Biochemist: The target is a bacterial DNA-binding transcriptional regulator of the MarR family.

Its sequence is: MFDIDTCLSFVTSKACKEIAEAFNKRLMKLGVTRVQWIALYYLGKYAGIKQKELAEKMNIKDSTVARLIDRMEREGYVIRVKDLEDKRITKLYLTEKGIELREKLLPEGKKMSEILSKNITDEEMEIFKRVIKKMVDNVR

The starting minibinder is: SFLSPEEQRLVRENRSVFGALADILAYDGHPEAAAKLFAIANGDLDAVEELTPADVARLERLDRVFGNEALRRVIEKNQ

Modelled complex:
């Protein structure tokens, strides 16, 4: 008999969702969503990234990133700039406000990683990473 | 001139970066700095020499995320 509670696909999906929600709750106390935090990370790492490329790096839909960027622009963290040499290209840049926010919030990723790894040995973590990679490879 | 020929070429090869810096500075409420960056982006390289210490400080903050060689050279030339 199939049992969804032991189904590998469901168990891993549920665990990922719970971890993402925990990170989001911590970030919301600091005034941002998890998705905004990830966008801040990439927008600072790749100044001038295009919206489609940002969607690809974040592994989310183009429409989702478009709405996210609209919101961040309204909040004063991001601007859209038409490329001087090719006006068909729109690039994304952090404002001063966005840079300051990113620097303040960037350490939260390390803090979350430390929370997640509490009471997990290096050996356990290495095994986990290998297993996850194998599972992903099995469906490619 | 203030910039070496090699520095002039590097700045001209990165016009889009200086254009973006101008837009960011204008958005952040620094229209005089923005005008200088726009001039640089359009090939008026004498504007590099006109950057004030406050302009340079703003550019240093932006360079934390840009990491662009031409911008770094402009900053260094004014220090």
């Amino acid at each position: 008999m199939f049992d969804i509670d032991t189904c590998l696909s469901f168990v891993t999906s549920k665990a990922c969702k719970e971890i993402a929600e925990a990170f989001n709750k911590r970030l919301m106390k600091l005034g941002v969503t998890r998705v905004q935090w990830i966008a801040l990370y990439y927008l600072g790492k790749y100044a001038g990234i295009k919206q489609k490329e940002l969607a690809e790096k974040m592994n989310i839909k183009d429409s989702t990133v478009a709405r996210l960027i609209d919101r961040m622009e309204r909040e004063g963290y991001v601007i859209r700039v038409k490329d001087l040499e090719d006006k068909r290209i729109t690039k994304l840049y952090l404002t001063e406000k966005g840079i300051e926010l990113r620097e303040k919030l960037l350490p939260e990723g390390k803090k979350m990683s430390e929370i997640l790894s509490k009471n997990i040995t290096d050996e356990e973590m290495e095994i986990f990473k290998r297993v996850i990679k194998k599972m992903v490879d099995n469906v490619r | 001139s203030f910039l070496s020929p090699e520095e002039q070429r590097l700045v001209r090869e990165n016009r889009s970066v200086f254009g973006a810096l101008a837009d960011i500075l204008a958005y952040d409420g620094h229209p005089e700095a923005a005008a200088k960056l726009f001039a640089i982006a359009n090939g008026d390289l004498d504007a590099v020499e006109e950057l004030t210490p406050a302009d340079v400080a703003r550019l240093e903050r932006l360079d934390r995320v840009f990491g662009n060689e031409a911008l770094r050279r402009v900053i260094e030339k004014n220090q």

Structural biologist: Every structure and change in binding here is predicted, not measured.

Biochemist: The binder's Glu13, in helix 1, makes no lasting contact with the target. Would the E13R mutant be preferred over the starting design?

Structural biologist: No; neither is predicted to bind better. Arg13 finds no partner either, which probably explains why reversing the charge matters so little. The starting design remains the running best.

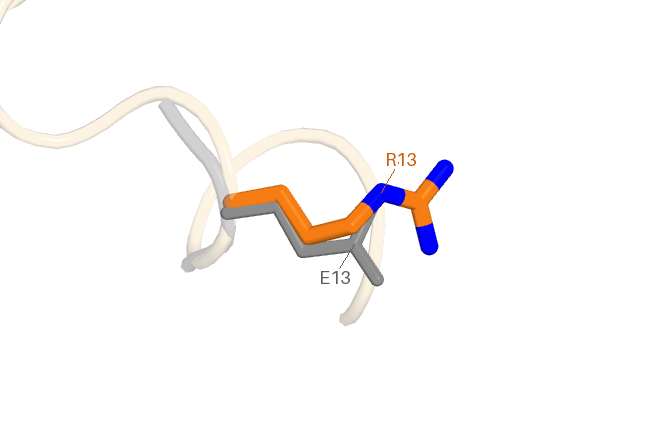
E13R, with no target residue near enough to draw; close-ups show old side chains in gray, new ones in orange and target residues in blue. The close-ups each come from a single predicted structure, whose polar contacts are dashed; a bond that most other predictions lack is treated as absent in the text.

Biochemist: Assume R58H is introduced in helix 4, where the arginine just grazes the target's Glu96. Is binding predicted to drop?

Structural biologist: Yes, it's predicted to drop sharply. The mutant cannot be placed reliably on the target, and so faint a contact doesn't explain so large a loss.

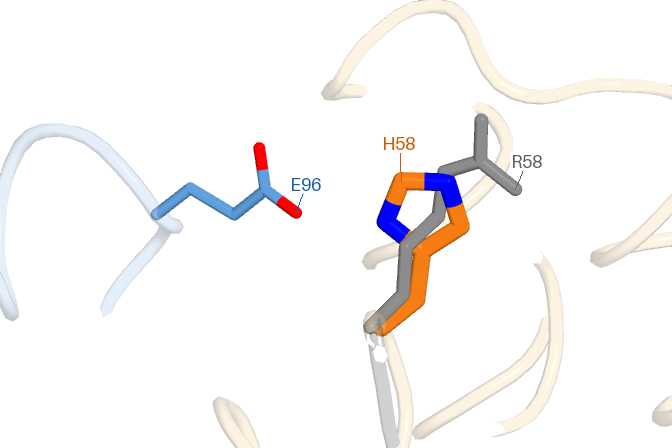
R58H, laid onto the earlier design's pose, with the target's Glu96.

Biochemist: The binder's Asp23, in helix 1, rests against the target's Val81. Give me a call on D23E: keep, cut, or indifferent?

Structural biologist: Keep; predicted binding improves greatly, making this the running best. Glu23 still meets Val81, and the binder's Arg15 gains packing against the target's Glu85. The extra methylene may suit the hydrophobic valine while holding the charge farther away.

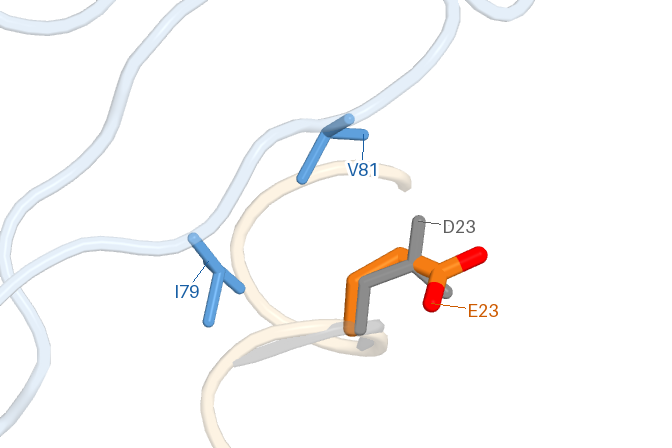
D23E with the target's Ile79 and Val81.

Biochemist: The binder's Ala41, in helix 2, brushes the target's Leu84. Is A41I expected to increase affinity?

Structural biologist: No; a decrease is expected. Ile41 still only skims Leu84, and the binder's Arg15 loses its packing against the target's Glu85. The added bulk seems to buy no useful contact.

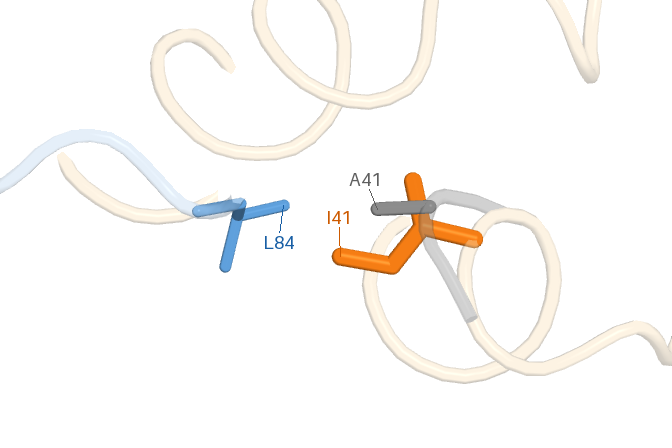
A41I with the target's Leu84.

Biochemist: The binder's Ser16, in helix 1, hydrogen-bonds to Asp83 in a target loop. How would binding shift with S16Y?

Structural biologist: It would likely weaken a great deal. Tyr16 loses that bond and makes only glancing contact with the target's Leu84. Its hydroxyl probably sits too far out to replace serine's.

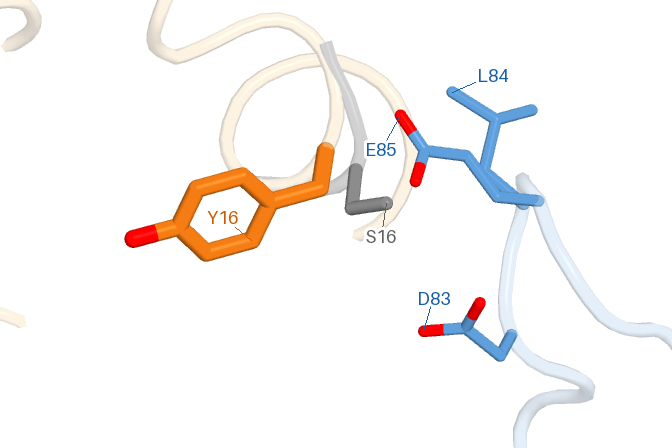
S16Y with the target's Asp83, Leu84 and Glu85.

Biochemist: The binder's Asp28, in helix 1, lies against the target's Glu96 and hydrogen-bonds to its backbone, bringing like charges together. Should I expect D28N to boost binding?

Structural biologist: No, expect essentially no change. Asn28 stays against Glu96 but loses both the charge repulsion and the hydrogen bond, effects that may cancel. Asp28 stays.

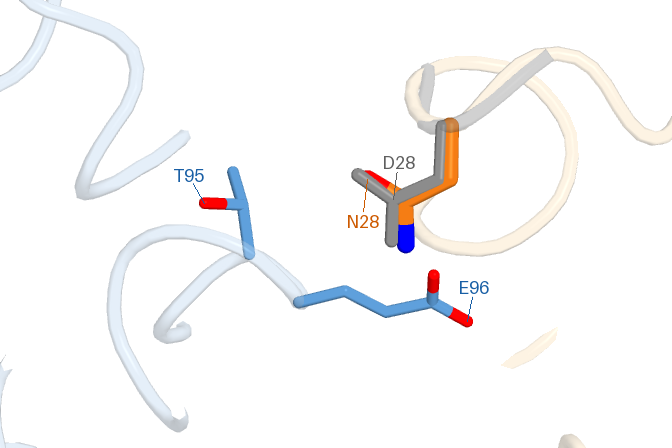
D28N with the target's Thr95 and Glu96.

Biochemist: The binder's Glu23 meets the target's Val81, Ile24 meets the target's Ile79 and Tyr93, and Val65, in helix 4, meets the target's Gly44 and Ile99. Would a mutant combining E23I, I24V and V65N be preferred over the running best?

Structural biologist: No, the running best is predicted to bind far better. The mutant has no dependable binding position. Shortening Ile24 and putting a polar amide in place of Val65 could each spoil hydrophobic packing, but none of the three mutations can be singled out.

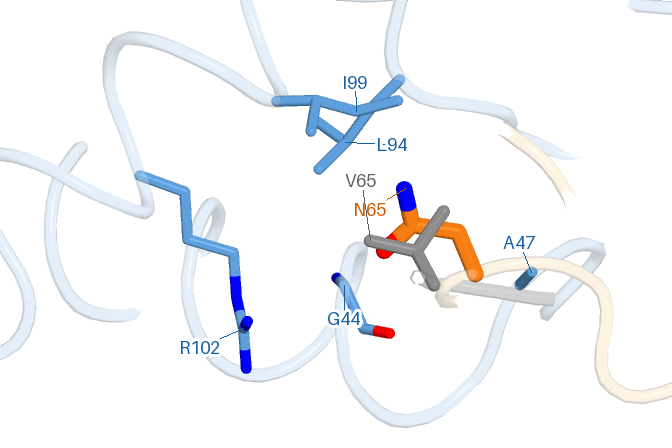
V65N with the target's Gly44, Ala47, Leu94, Ile99 and Arg102.

Biochemist: Assume A20V is introduced in helix 1, where the alanine sits against the target's Tyr93. Is binding predicted to drop?

Structural biologist: Yes, a steep drop is predicted. Val20 still touches Tyr93, and the binder's Tyr27 picks up the target's Gly76. However, the binder's Arg15, Ser16 and Phe66 lose, respectively, packing against the target's Glu85, the hydrogen bond to its Asp83 and contact with its Ala47. The branched side chain probably nudges the binder out of position.

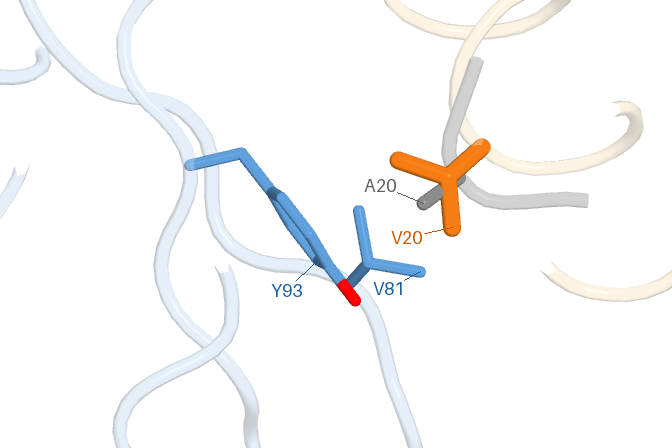
A20V with the target's Val81 and Tyr93.

Biochemist: In helix 1, Arg15 lies against the target's Leu84 and Glu85, Ile24 against its Ile79 and Tyr93, and Asp28 against its Glu96. What's your call on R15F, I24L and D28N together: keep, cut, or indifferent?

Structural biologist: Cut; predicted binding worsens greatly, and the mutant's placement is uncertain. Since D28N alone is neutral, suspicion falls on losing the arginine, reshaping the isoleucine, or the combination.

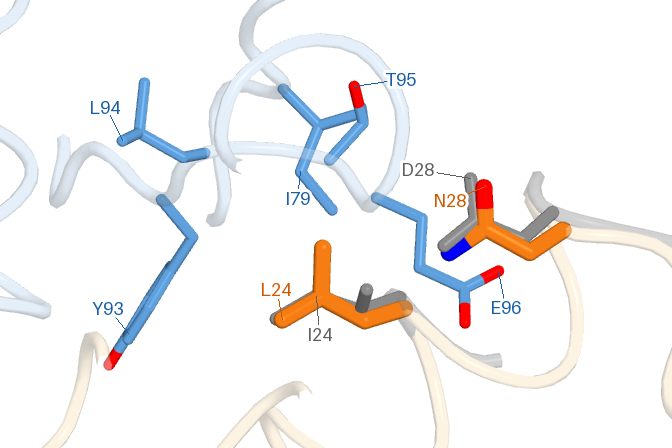
I24L and D28N with the target's Ile79, Tyr93, Leu94, Thr95 and Glu96.

Biochemist: The binder's Tyr27, in helix 1, leans on the target's Ile79 and Thr95. Is Y27H expected to increase affinity?

Structural biologist: Yes, an increase is expected, and Y27H joins D23E in the running best. His27 touches the same residues. A smaller, more polar ring may fit this spot better, though the contacts don't show why.

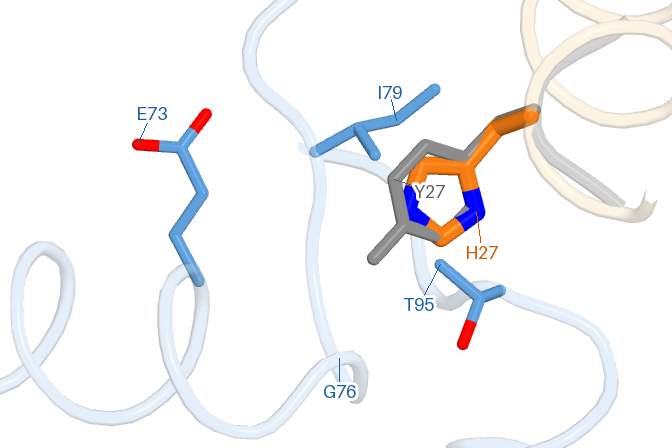
Y27H with the target's Glu73, Gly76, Ile79 and Thr95.

Biochemist: In this running best, Arg15 forms a salt bridge with the target's Glu85. How would binding shift if the binder took on R15A?

Structural biologist: It would likely weaken. Ala15 cannot form the bridge and merely grazes the target's Leu84, while the binder's Ser16 loses its bond to the target's Asp83. The long, positive arginine seems to help hold helix 1 against this acidic loop.

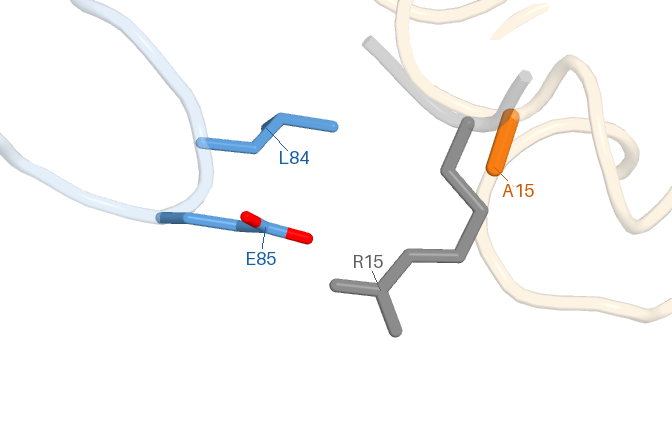
R15A with the target's Leu84 and Glu85.

Biochemist: Back at the binder's Ala20, against the target's Tyr93, should I expect A20Y to boost binding?

Structural biologist: No, expect a large decline. No trustworthy arrangement of the complex emerges. If valine already crowds this spot, an aromatic ring presumably has no room.

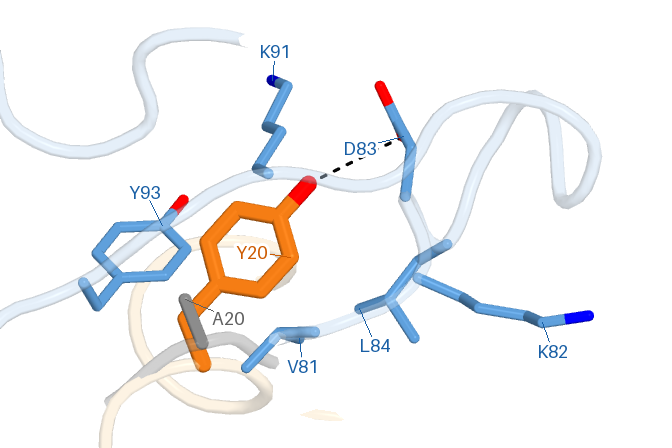
A20Y with target residues including Val81, Asp83, Lys91 and Tyr93.

Biochemist: A20T puts threonine at that same contact with the target's Tyr93. Would this mutant be preferred over the running best?

Structural biologist: No, the running best is predicted to bind much better. Thr20 keeps the contact, but the binder's Ser16 loses its bond to the target's Asp83, and the binder's Phe66 leaves the target's Ala47. Hydrophobic, aromatic and polar replacements all fare badly, which suggests that size is the problem.

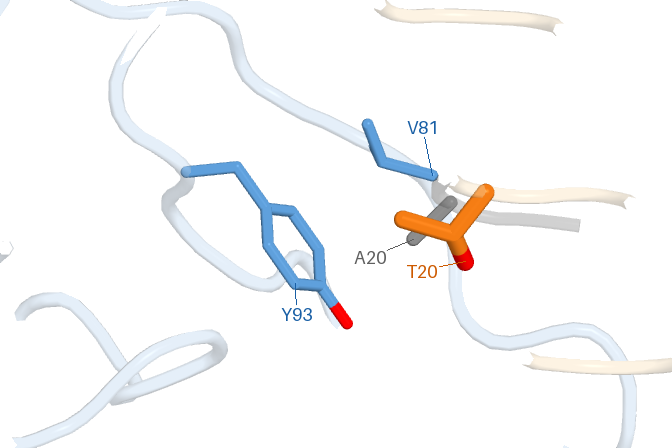
A20T with the target's Val81 and Tyr93.

Biochemist: Assume S16E replaces the serine that hydrogen-bonds to the target's Asp83. Is binding predicted to drop?

Structural biologist: Yes, it's predicted to drop. Glu16 settles against the target's Leu84 and Lys91 and forms a salt bridge with that lysine, but it also brings negative charge close to Asp83. Trading a hydrogen bond for repulsion apparently outweighs the new contacts.

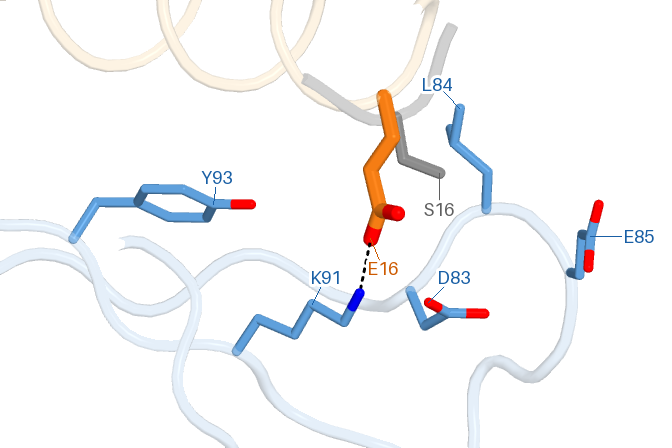
S16E with the target's Asp83, Leu84, Glu85, Lys91 and Tyr93.

Biochemist: The binder's Asp28 still bonds to the backbone of the target's Glu96, near its negative charge. Give me a call on D28S: keep, cut, or indifferent?

Structural biologist: Indifferent; predicted binding is flat, so Asp28 stays. Ser28 touches Glu96 and hydrogen-bonds to it without the repulsion. As neither asparagine nor serine helps, that repulsion probably costs little.

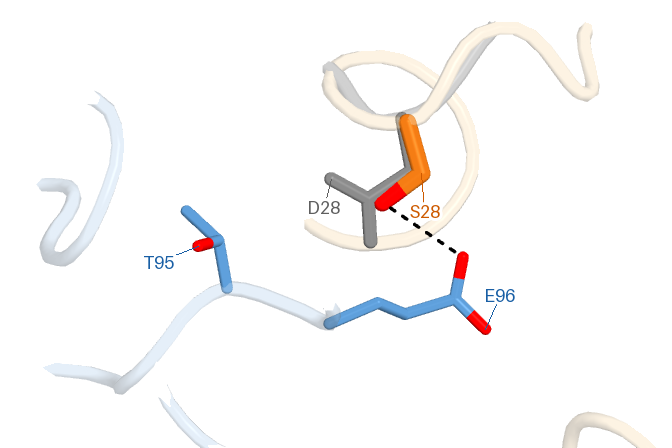
D28S with the target's Thr95 and Glu96.

Biochemist: In the running best, Phe38 in helix 2, Glu49 in helix 3 and Arg58 in helix 4 have no persistent target contact. Are F38M, E49A and R58H together expected to increase affinity?

Structural biologist: Yes, an increase is expected, and all three enter the running best. None of the new residues engages the target steadily, so the contacts don't explain the gain, and no single mutation earns the credit. R58H alone is strongly unfavorable in the starting design, so its effect may depend on the surrounding sequence.

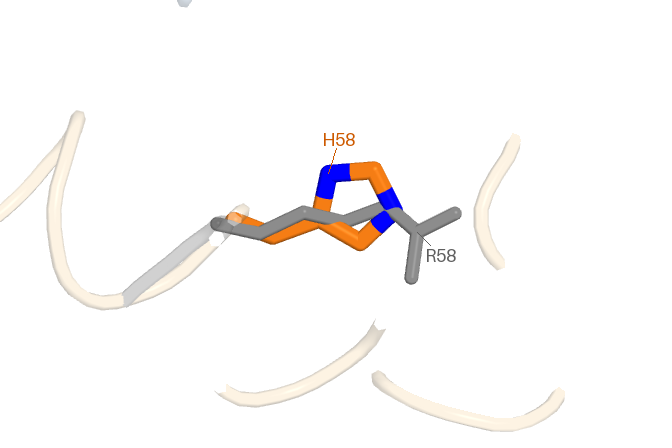
R58H, with no target residue near enough to draw.

Biochemist: The binder's Phe66, in helix 4, nestles against the target's Ala47 and Tyr93. How would binding shift with F66Y?

Structural biologist: It would likely weaken severely. Tyr66 keeps those contacts, reaches the target's Leu94 and hydrogen-bonds to its backbone, so the contacts alone don't account for the loss. Perhaps fitting the hydroxyl in and stripping away its water costs more than the bond returns.

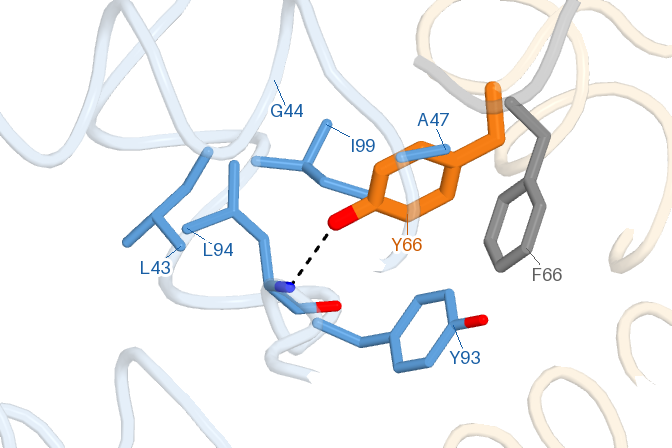
F66Y with target residues including Ala47, Tyr93 and Leu94.

Biochemist: Which design is best overall?

Structural biologist: The one carrying D23E, Y27H, F38M, E49A and R58H. It is predicted to bind far better than the starting design, with a confidently modelled interface.

Its sequence is: SFLSPEEQRLVRENRSVFGALAEILAHDGHPEAAAKLMAIANGDLDAVAELTPADVAHLERLDRVFGNEALRRVIEKNQ

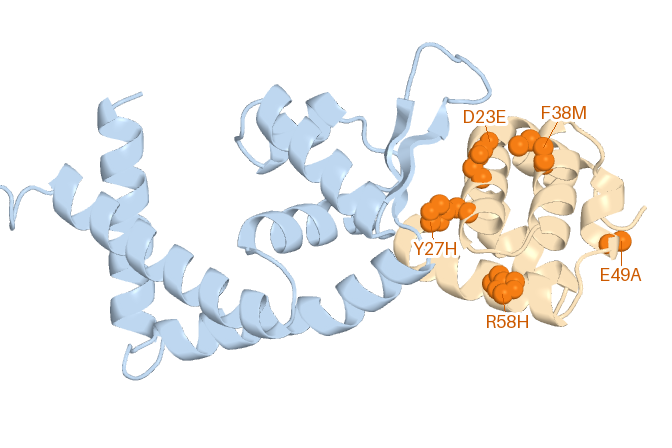
The final complex, with the target in pale blue, the binder in pale orange and side chains that differ from the start as orange spheres.

Biochemist: What does this target want from a binder?

Structural biologist: The predictions favor an interface carried by helices 1 and 4. Facing the target's acidic loop, they favor arginine at binder position 15 beside the target's Glu85, and a small hydrogen-bond donor, serine, at 16 for its Asp83. Along the target's strands, they favor alanine at 20 against its Tyr93, glutamate over aspartate at 23 against its Val81, and histidine over tyrosine at 27 against its Ile79. Position 28 accepts aspartate, asparagine or serine.

The binder's Ile24, Val65 and Phe66 supply hydrophobic packing, though the first two are changed only alongside other mutations. Its Arg61 and Arg64 form modelled salt bridges with the target's Glu96 and Glu103, respectively, but no mutant tests them.

The predictions argue against enlarging position 20, placing a bulky or acidic residue at 16, trimming Arg15 to alanine, putting isoleucine at 41 or adding a hydroxyl to Phe66. They favor preserving the close fit around the target's Tyr93 and Asp83 over simply adding contacts.